# Side-chain changes in a minibinder against a Vibrio lipocalin-like protein

The target was a lipocalin-like domain-containing protein from Vibrio, and the sequence used may represent just one domain. Its binding site consisted of largely hydrophobic strands, bordered by short helical segments and by loops carrying several acidic residues.

Target sequence: MKKVGLGIFLGSLLIGCSSDYEYQSASSEPRTMTYSEALLGGWQCSFSATYEDGTRMQIVSDDSFVRNGTSNSFGTLTIDINTDGLEETLEYSVASTGTWHFAENDKYLVMQANDIRIVNISHPGLDDIFDIGSMFPENISESAEVLDFTYDKITLRLESTSDTYSCARRQ

Starting binder, 65 residues: MDLRKKPKFFQYVYAFVQVLVAALGLEERARRAIAQIENPKSREKFEEALAVALELRRERERRRR

Predicted structure:
């Protein structure tokens, strides 16, 4: 049996105090969770982009959202370089911690990554020459409009770019 | 290319890719990508990395002789 680690939203449990008792069972919908409650737990996200020079980037991550407004992300960044006769694939392990909250009546998900660590998987000696992690700012913030949010899927549109992407809940 | 039309994380990754490629003769792309980074402390780090990449290119070109 799947145990759902919900935030505790207990409505009134007082028996005999409500005249609308009879209505509950007619609804096919369970009690609606807030977006902050629904986002809790683990998700798999992916995002990809192709640049005009033919370079492609993809990140696939396992993201966890915690009740205290913190988050963790662990994933793989794949970079396919295809420019001016150079064809290479770089792979990096990416990990971050961050914060999250919903804003504007759950219209936007505001996220910040604070401790980004990036380690080369495909060409380990490259990190000795270029420490890519040291080149990132202390934090990266993004805000995304929530386009759709079901138990198993959230669809987001980044405010900065209008790009859309989805995350699927991990089972 | 306007990197500000890409997610912020990817802007930094793309600038890094251009630093790596600069060692192979594409310096102007790296300078354009670095110039679009808004955070000045990060931009300085990418400029330092570009200088390393250009020195590696000069060493490679000397060895071909």
């Amino acid at each position: 049996m799947k145990k759902v680690g919900l935030g505790i939203f207990l409505g009134s449990l007082l028996i005999g105090c409500s005249s609308d008792y009879e209505y509950q069972s007619a609804s096919s919908e369970p009690r609606t969770m807030t977006y902050s409650e629904a986002l809790l737990g683990g998700w798999q996200c992916s995002f990809s982009a192709t640049y005009e020079d033919g370079t492609r980037m993809q990140i696939v991550s396992d993201d966890s959202f915690v009740r205290n407004g913190t988050s963790n992300s662990f994933g793989t960044l794949t970079i396919d370089i295809n420019t001016d006769g150079l064809e290479e694939t770089l792979e990096y392990s990416v990990a971050s911690t961050g914060t999250w909250h919903f804003a504007e009546n759950d219209k936007y998900l505001v996220m910040q990554a604070n401790d980004i660590r990036i380690v080369n998987i495909s060409h380990p000696g490259l990190d000795d020459i270029f420490d890519i992690g040291s080149m990132f700012p202390e934090n990266i913030s993004e805000s995304a409009e929530v386009l759709d949010f079901t138990y198993d899927k959230i669809t987001l549109r980044l405010e900065s770019t209008s790009d859309t992407y989805s995350c699927a809940r991990r089972q | 290319m306007d990197l500000r039309k890409k997610p912020k994380f990817f802007q930094y990754v793309y600038a890094f890719v251009q630093v790596l490629v600069a060692a192979l003769g594409l310096e102007e792309r790296a300078r354009r990508a670095i110039a679009q980074i808004e955070n000045p402390k990060s931009r300085e780090k990418f400029e330092e990395a570009l200088a390393v990449a250009l020195e590696l290119r000069r060493e490679r070109e000397r060895r071909r002789r």

Every statement about binding here rests on computed structures and outcomes rather than on experiments. Each mutant was built on the best design so far, called the baseline, and compared with it.

## M1R

The binder's first residue, M1, lay in a loop against target Y51 and E52. Grafting M1R onto the baseline left its predicted grip about the same, so the mutation was not kept.

Arginine retained contact with target E52 and formed a salt bridge with D53, to which binder Q18 also gained a hydrogen bond. Losing this position's packing on target Y51 may have offset those gains.

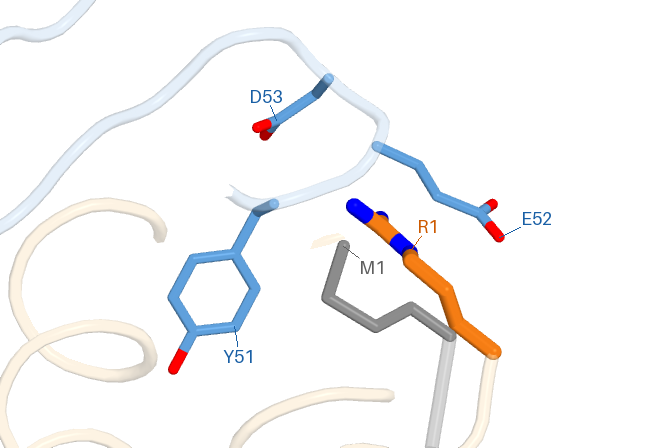
M1R, with the old side chain in gray, the new one in orange, and target Y51, E52 and D53 in blue. Here and below, any dashes link polar atoms that lie close in one sampled model; the text counts only contacts that most of the models share.

## F16L

In binder helix 1, F16 rested against target F130, I132 and M135. Incorporating F16L was predicted to reduce affinity, and phenylalanine stayed.

The mutant could not be placed reliably on the target, so its contacts were unknown. Leucine may have been too small to replace the ring in this hydrophobic patch.

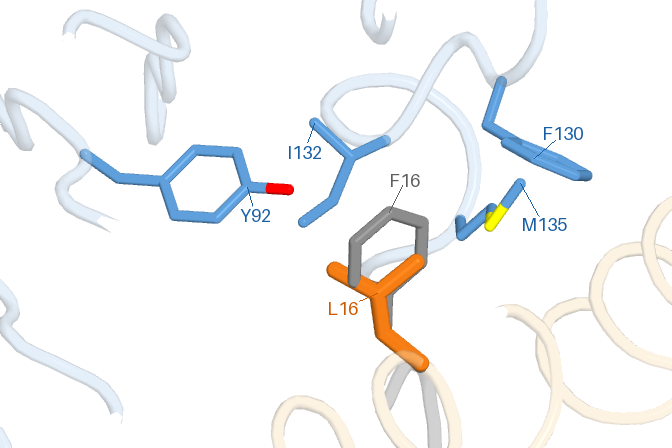
F16L beside target Y92, F130, I132 and M135.

## K6M

Binder K6, in the opening loop, leaned on target Y51. With K6M, predicted binding moved sharply upward, and this mutant became the baseline.

Methionine touched the same tyrosine. Binder F10 gained packing on target Y51 and lost target A49, while binder Y14 lost its contact with that tyrosine. An uncharged, flexible side chain probably suited the aromatic surface better than lysine, whose charge is costly to shield from water.

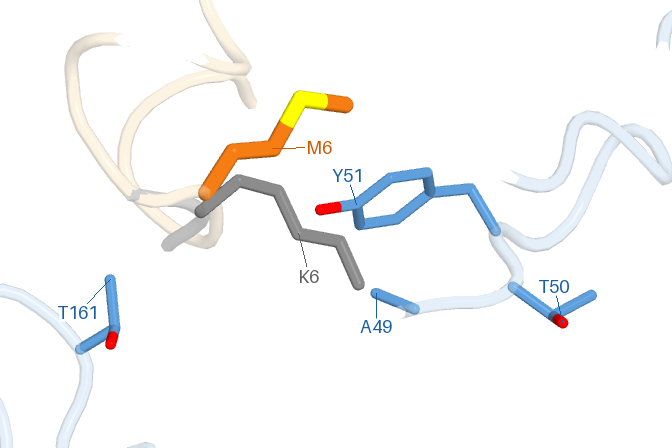
K6M beside target A49, T50, Y51 and T161.

## L20E and N39L

Binder L20, in helix 1, contacted target F130, and binder loop residue N39 contacted target P137. Grafting L20E and N39L onto the baseline greatly loosened its modelled grip, and neither was kept.

No trustworthy bound arrangement emerged. Placing a carboxylate against a hydrophobic surface was a plausible cause, but its effect could not be separated from that of N39L.

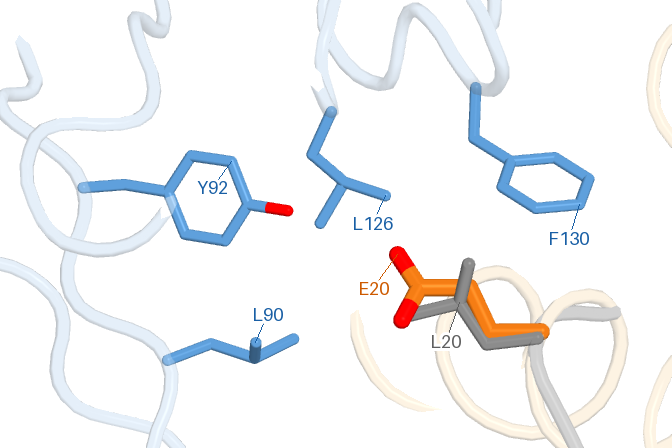
L20E beside target L90, Y92, L126 and F130.

## R4K and L24Y

Binder loop residue R4 only grazed target S160 and T161, while L24, in binder helix 1, met target L86. Incorporating R4K and L24Y boosted predicted affinity, and both entered the baseline.

Lysine remained peripheral, and tyrosine still met target L86. Binder Y14 regained target Y51, and binder Q18 formed a hydrogen bond to target D53. The larger side chain at binder position 24 may have covered the edge of the site better, although neither mutation was tested alone.

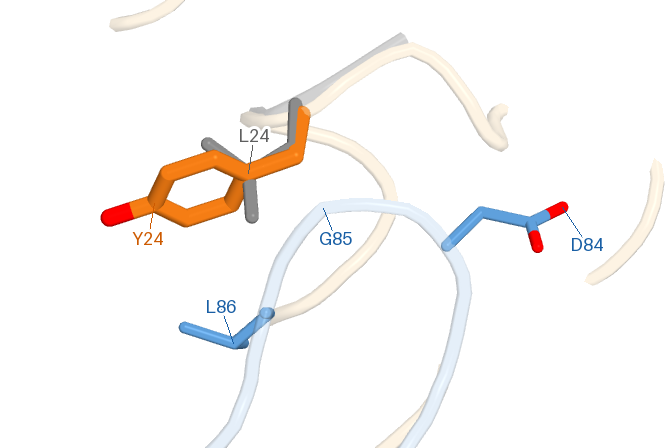
L24Y beside target D84, G85 and L86.

## F10A

From binder helix 1, F10 reached target F47, Y51, M57, Q58 and I59. Computed binding fell steeply with F10A, and the baseline stood.

Alanine made only a backbone hydrogen bond to target Y51, and binder Y14 lost its hydrogen bond and packing with target D53. Removing the ring probably left a cavity that new contacts elsewhere could not make up for.

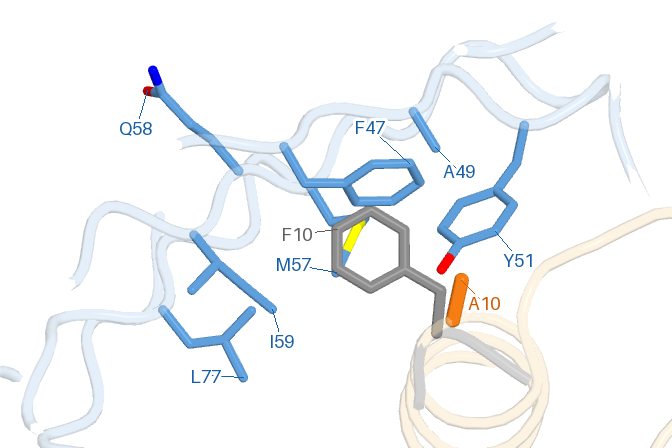
F10A among target F47, Y51, M57, Q58 and I59.

## L26A

Binder L26, in the loop after helix 1, lay against target D84. Adding L26A to the baseline loosened its predicted hold, so leucine was retained.

Alanine still touched target D84, and binder V21 now did too. The contacts did not explain the decline.

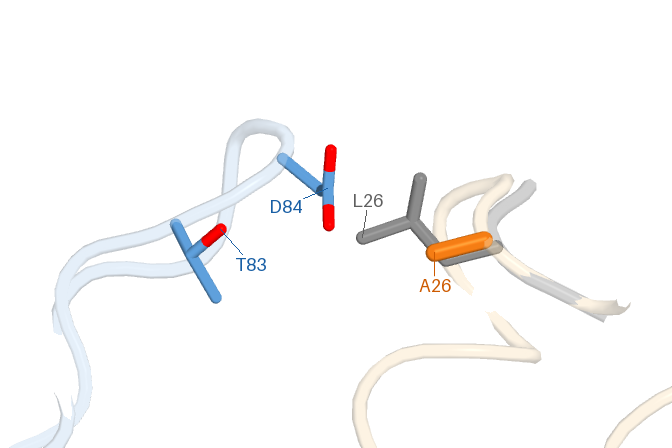
L26A beside target T83 and D84.

## K5D and F46Y

Binder loop residue K5 brushed target T161 and D163, and F46, in binder helix 3, sat against target M135. Incorporating K5D and F46Y was predicted to reduce affinity greatly, and the pair was dropped.

Both positions kept their partners. Aspartate might have been repelled by target D163, or the added hydroxyl might have been poorly accommodated, but the contacts settled neither possibility.

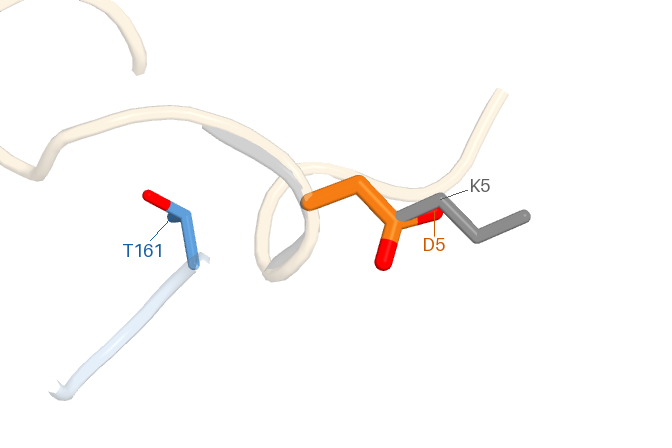
K5D beside target T161.

## A53L

In binder helix 3, A53 touched target F130. Predicted binding showed no clear movement with A53L, and alanine stayed.

Leucine also touched target F130, but binder V19 and L56 lost their contacts with it, alongside other shifts in helix 1. The extra bulk seemed to redistribute packing without improving it.

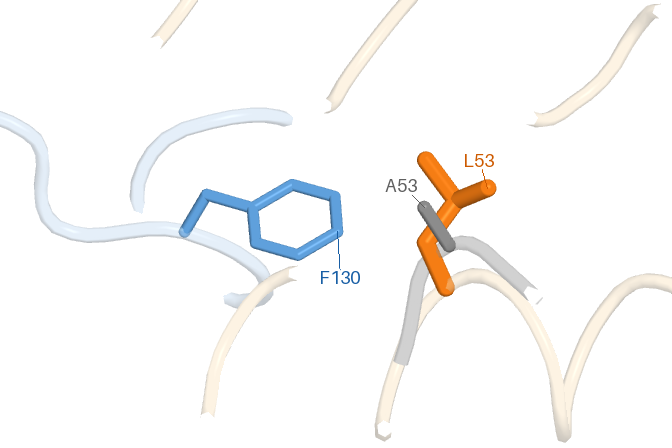
A53L beside target F130.

## Y24F

Binder Y24, near the end of helix 1, rested on target L86. Grafting Y24F onto the baseline weakened its computed grip, so tyrosine remained.

Phenylalanine kept target L86 and added G85, so lost packing did not account for the result. The comparison suggested that the hydroxyl was useful, perhaps by suiting a partly exposed position, though no hydrogen bond from it to the target was seen.

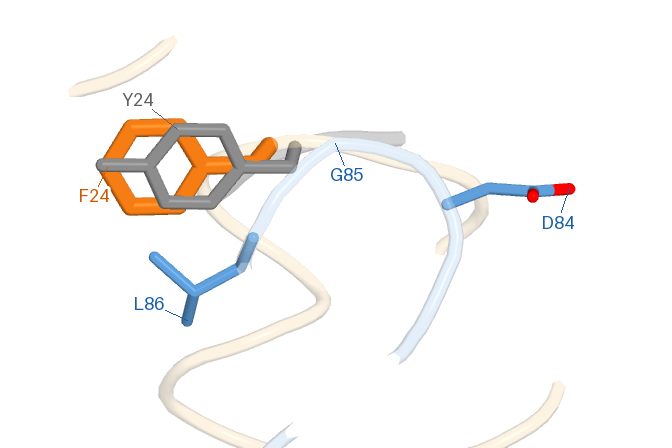
Y24F beside target D84, G85 and L86.

## F9I

Binder F9, in helix 1, nestled among target I59, L77, V94, I118, F136 and I140. Incorporating F9I cut expected affinity substantially, and it was not kept.

Of those partners, isoleucine reached only I59 and F136. It was still hydrophobic, but its shorter, branched shape probably could not fill the pocket.

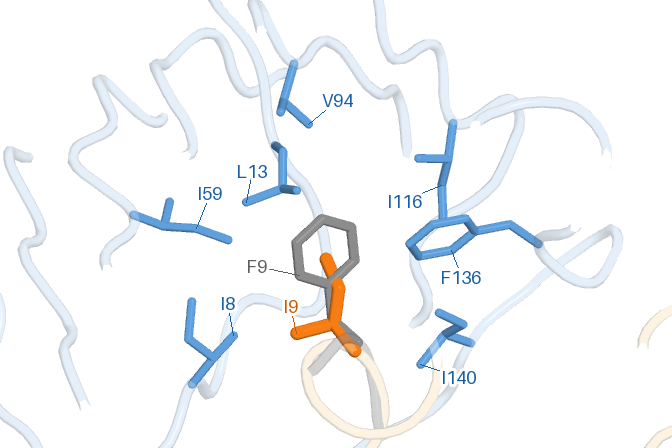
F9I among target I59, V94, I116, F136 and I140.

## P7N

Just before binder helix 1, P7 lay against target F47 and L158. For P7N, the direction of predicted binding was downward, and proline stayed.

Asparagine merely skimmed those residues and target E142 and T161, while binder F10 traded target Y51 for target A49. Proline likely supplied both a nonpolar surface and a restrained backbone at the entrance to the helix.

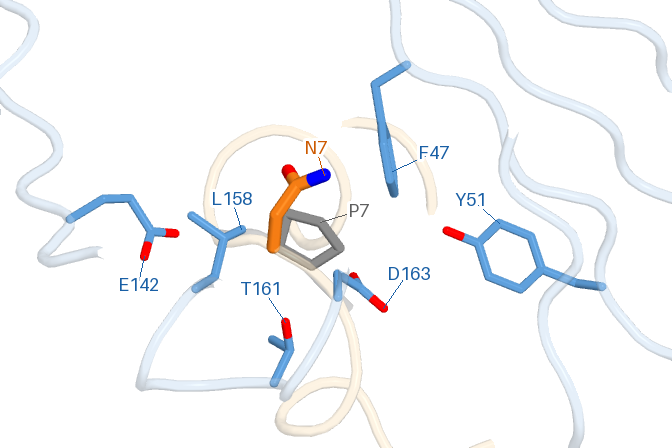
P7N near target F47, E142, L158 and T161.

## L56M

Binder L56, in helix 3, contacted target F130. Placing L56M on the baseline left its modelled grip essentially unchanged, and it was not adopted.

Methionine made the same contact, suggesting that either of these similarly sized nonpolar side chains could serve here.

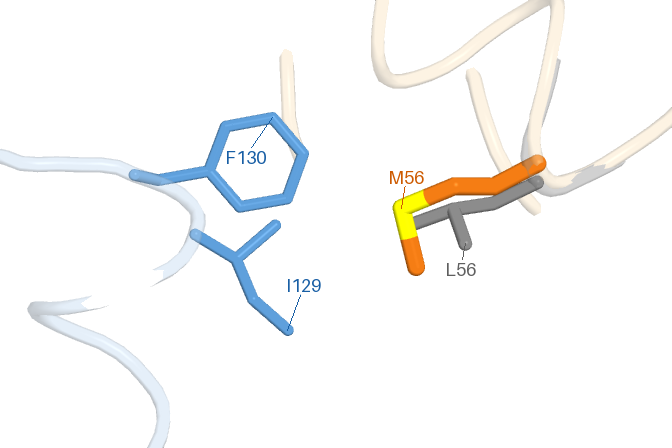
L56M beside target I129 and F130.

## F10V

The ring of binder F10 extended from helix 1 across target F47, Y51, M57, Q58 and I59. Incorporating F10V brought a large loss of predicted affinity, so the baseline was retained.

Valine kept target F47, Y51 and M57, with a backbone hydrogen bond to Y51, but missed Q58 and I59. Binder P7, K8 and V13 also lost interactions. As with alanine, the likely problem was too little side chain for the space.

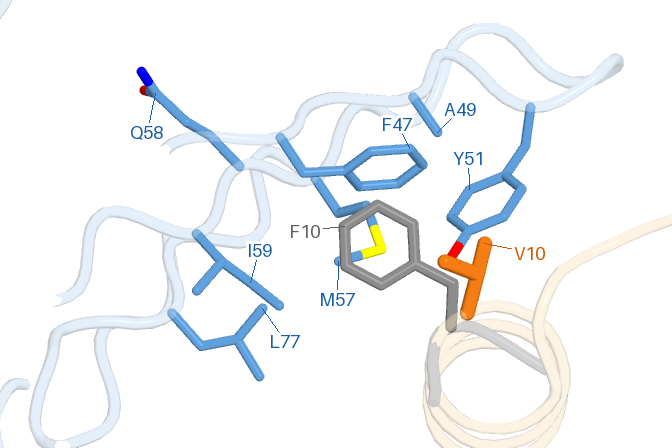
F10V among target F47, Y51, M57, Q58 and I59.

## K5S and F46L

Binder K5 made glancing contact from its loop with target T161 and D163, while binder F46 met target M135 from helix 3. Computed binding went down with K5S and F46L, and neither was carried forward.

Serine and leucine kept the same partners, but binder F9 lost target V94 and I118, and binder Y14 lost target Y51. Helix 1 may have seated less well, even though its V13 gained target F136. Either mutation could have been responsible.

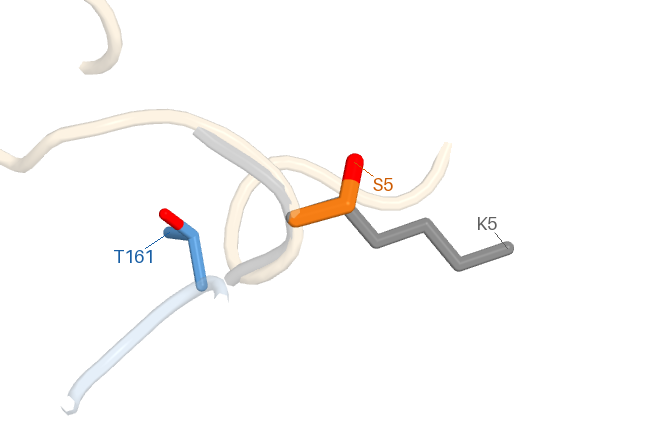
K5S beside target T161.

## A23I

Binder A23, in helix 1, had no consistent contact with the target. Grafting A23I onto the baseline improved its predicted grip, and the mutation was kept.

Isoleucine reached target F130, although binder F9 lost target I118. The larger side chain probably extended the hydrophobic interface across a gap that alanine could not span.

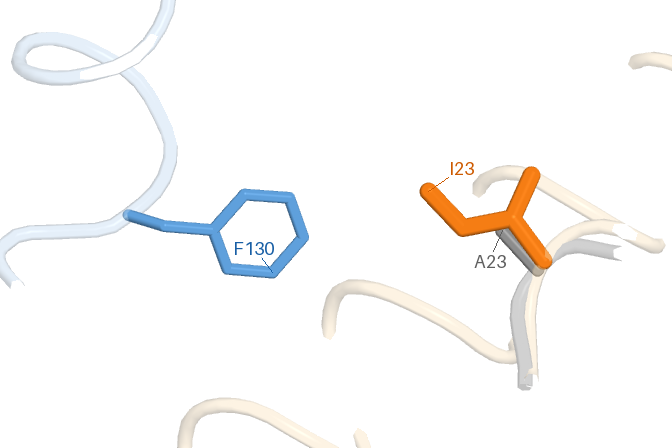
A23I beside target F130.

## The final design

The best design carried R4K, K6M, A23I and L24Y. Its predicted binding was far better than that of the starting binder, and its interface was modelled with confidence.

Final sequence: MDLKKMPKFFQYVYAFVQVLVAIYGLEERARRAIAQIENPKSREKFEEALAVALELRRERERRRR

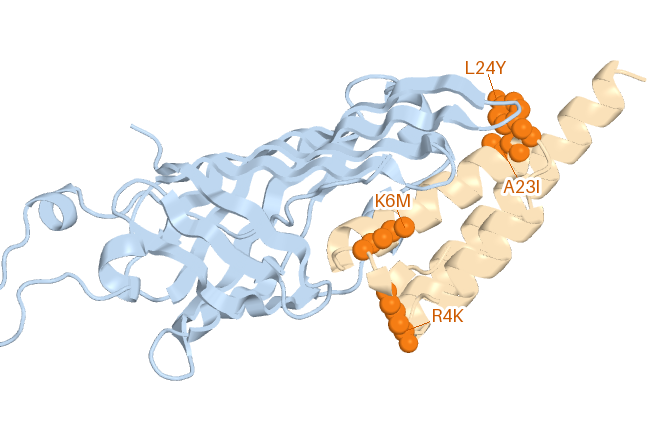
The final complex, with the target in pale blue, the binder in pale orange, and side chains differing from the start as orange spheres.

## What this target wants from a binder

The predictions favored an interface built on aromatic residues in binder helix 1: F9 and F10 against the target's hydrophobic strands, and F16 against target F130, I132 and M135. Smaller aliphatic replacements all fared worse, especially at binder positions 9 and 10.

Around that core, the predictions favored methionine over lysine at binder position 6, against target Y51, and proline over asparagine at position 7. At the other end of the helix, they preferred isoleucine at 23 to reach target F130, tyrosine over phenylalanine at 24, and leucine over alanine at 26. Binder Y14, Q18 and R29 supplied polar partners for target D53, though none was tested by mutation.

The changes to avoid, by these predictions, were shrinking the aromatic anchors and, more tentatively because they were tried only in paired mutations, introducing acids at binder positions 5 and 20 or replacing binder F46. Arginine at binder position 1, extra bulk at 53 and methionine at 56 offered no clear predicted benefit.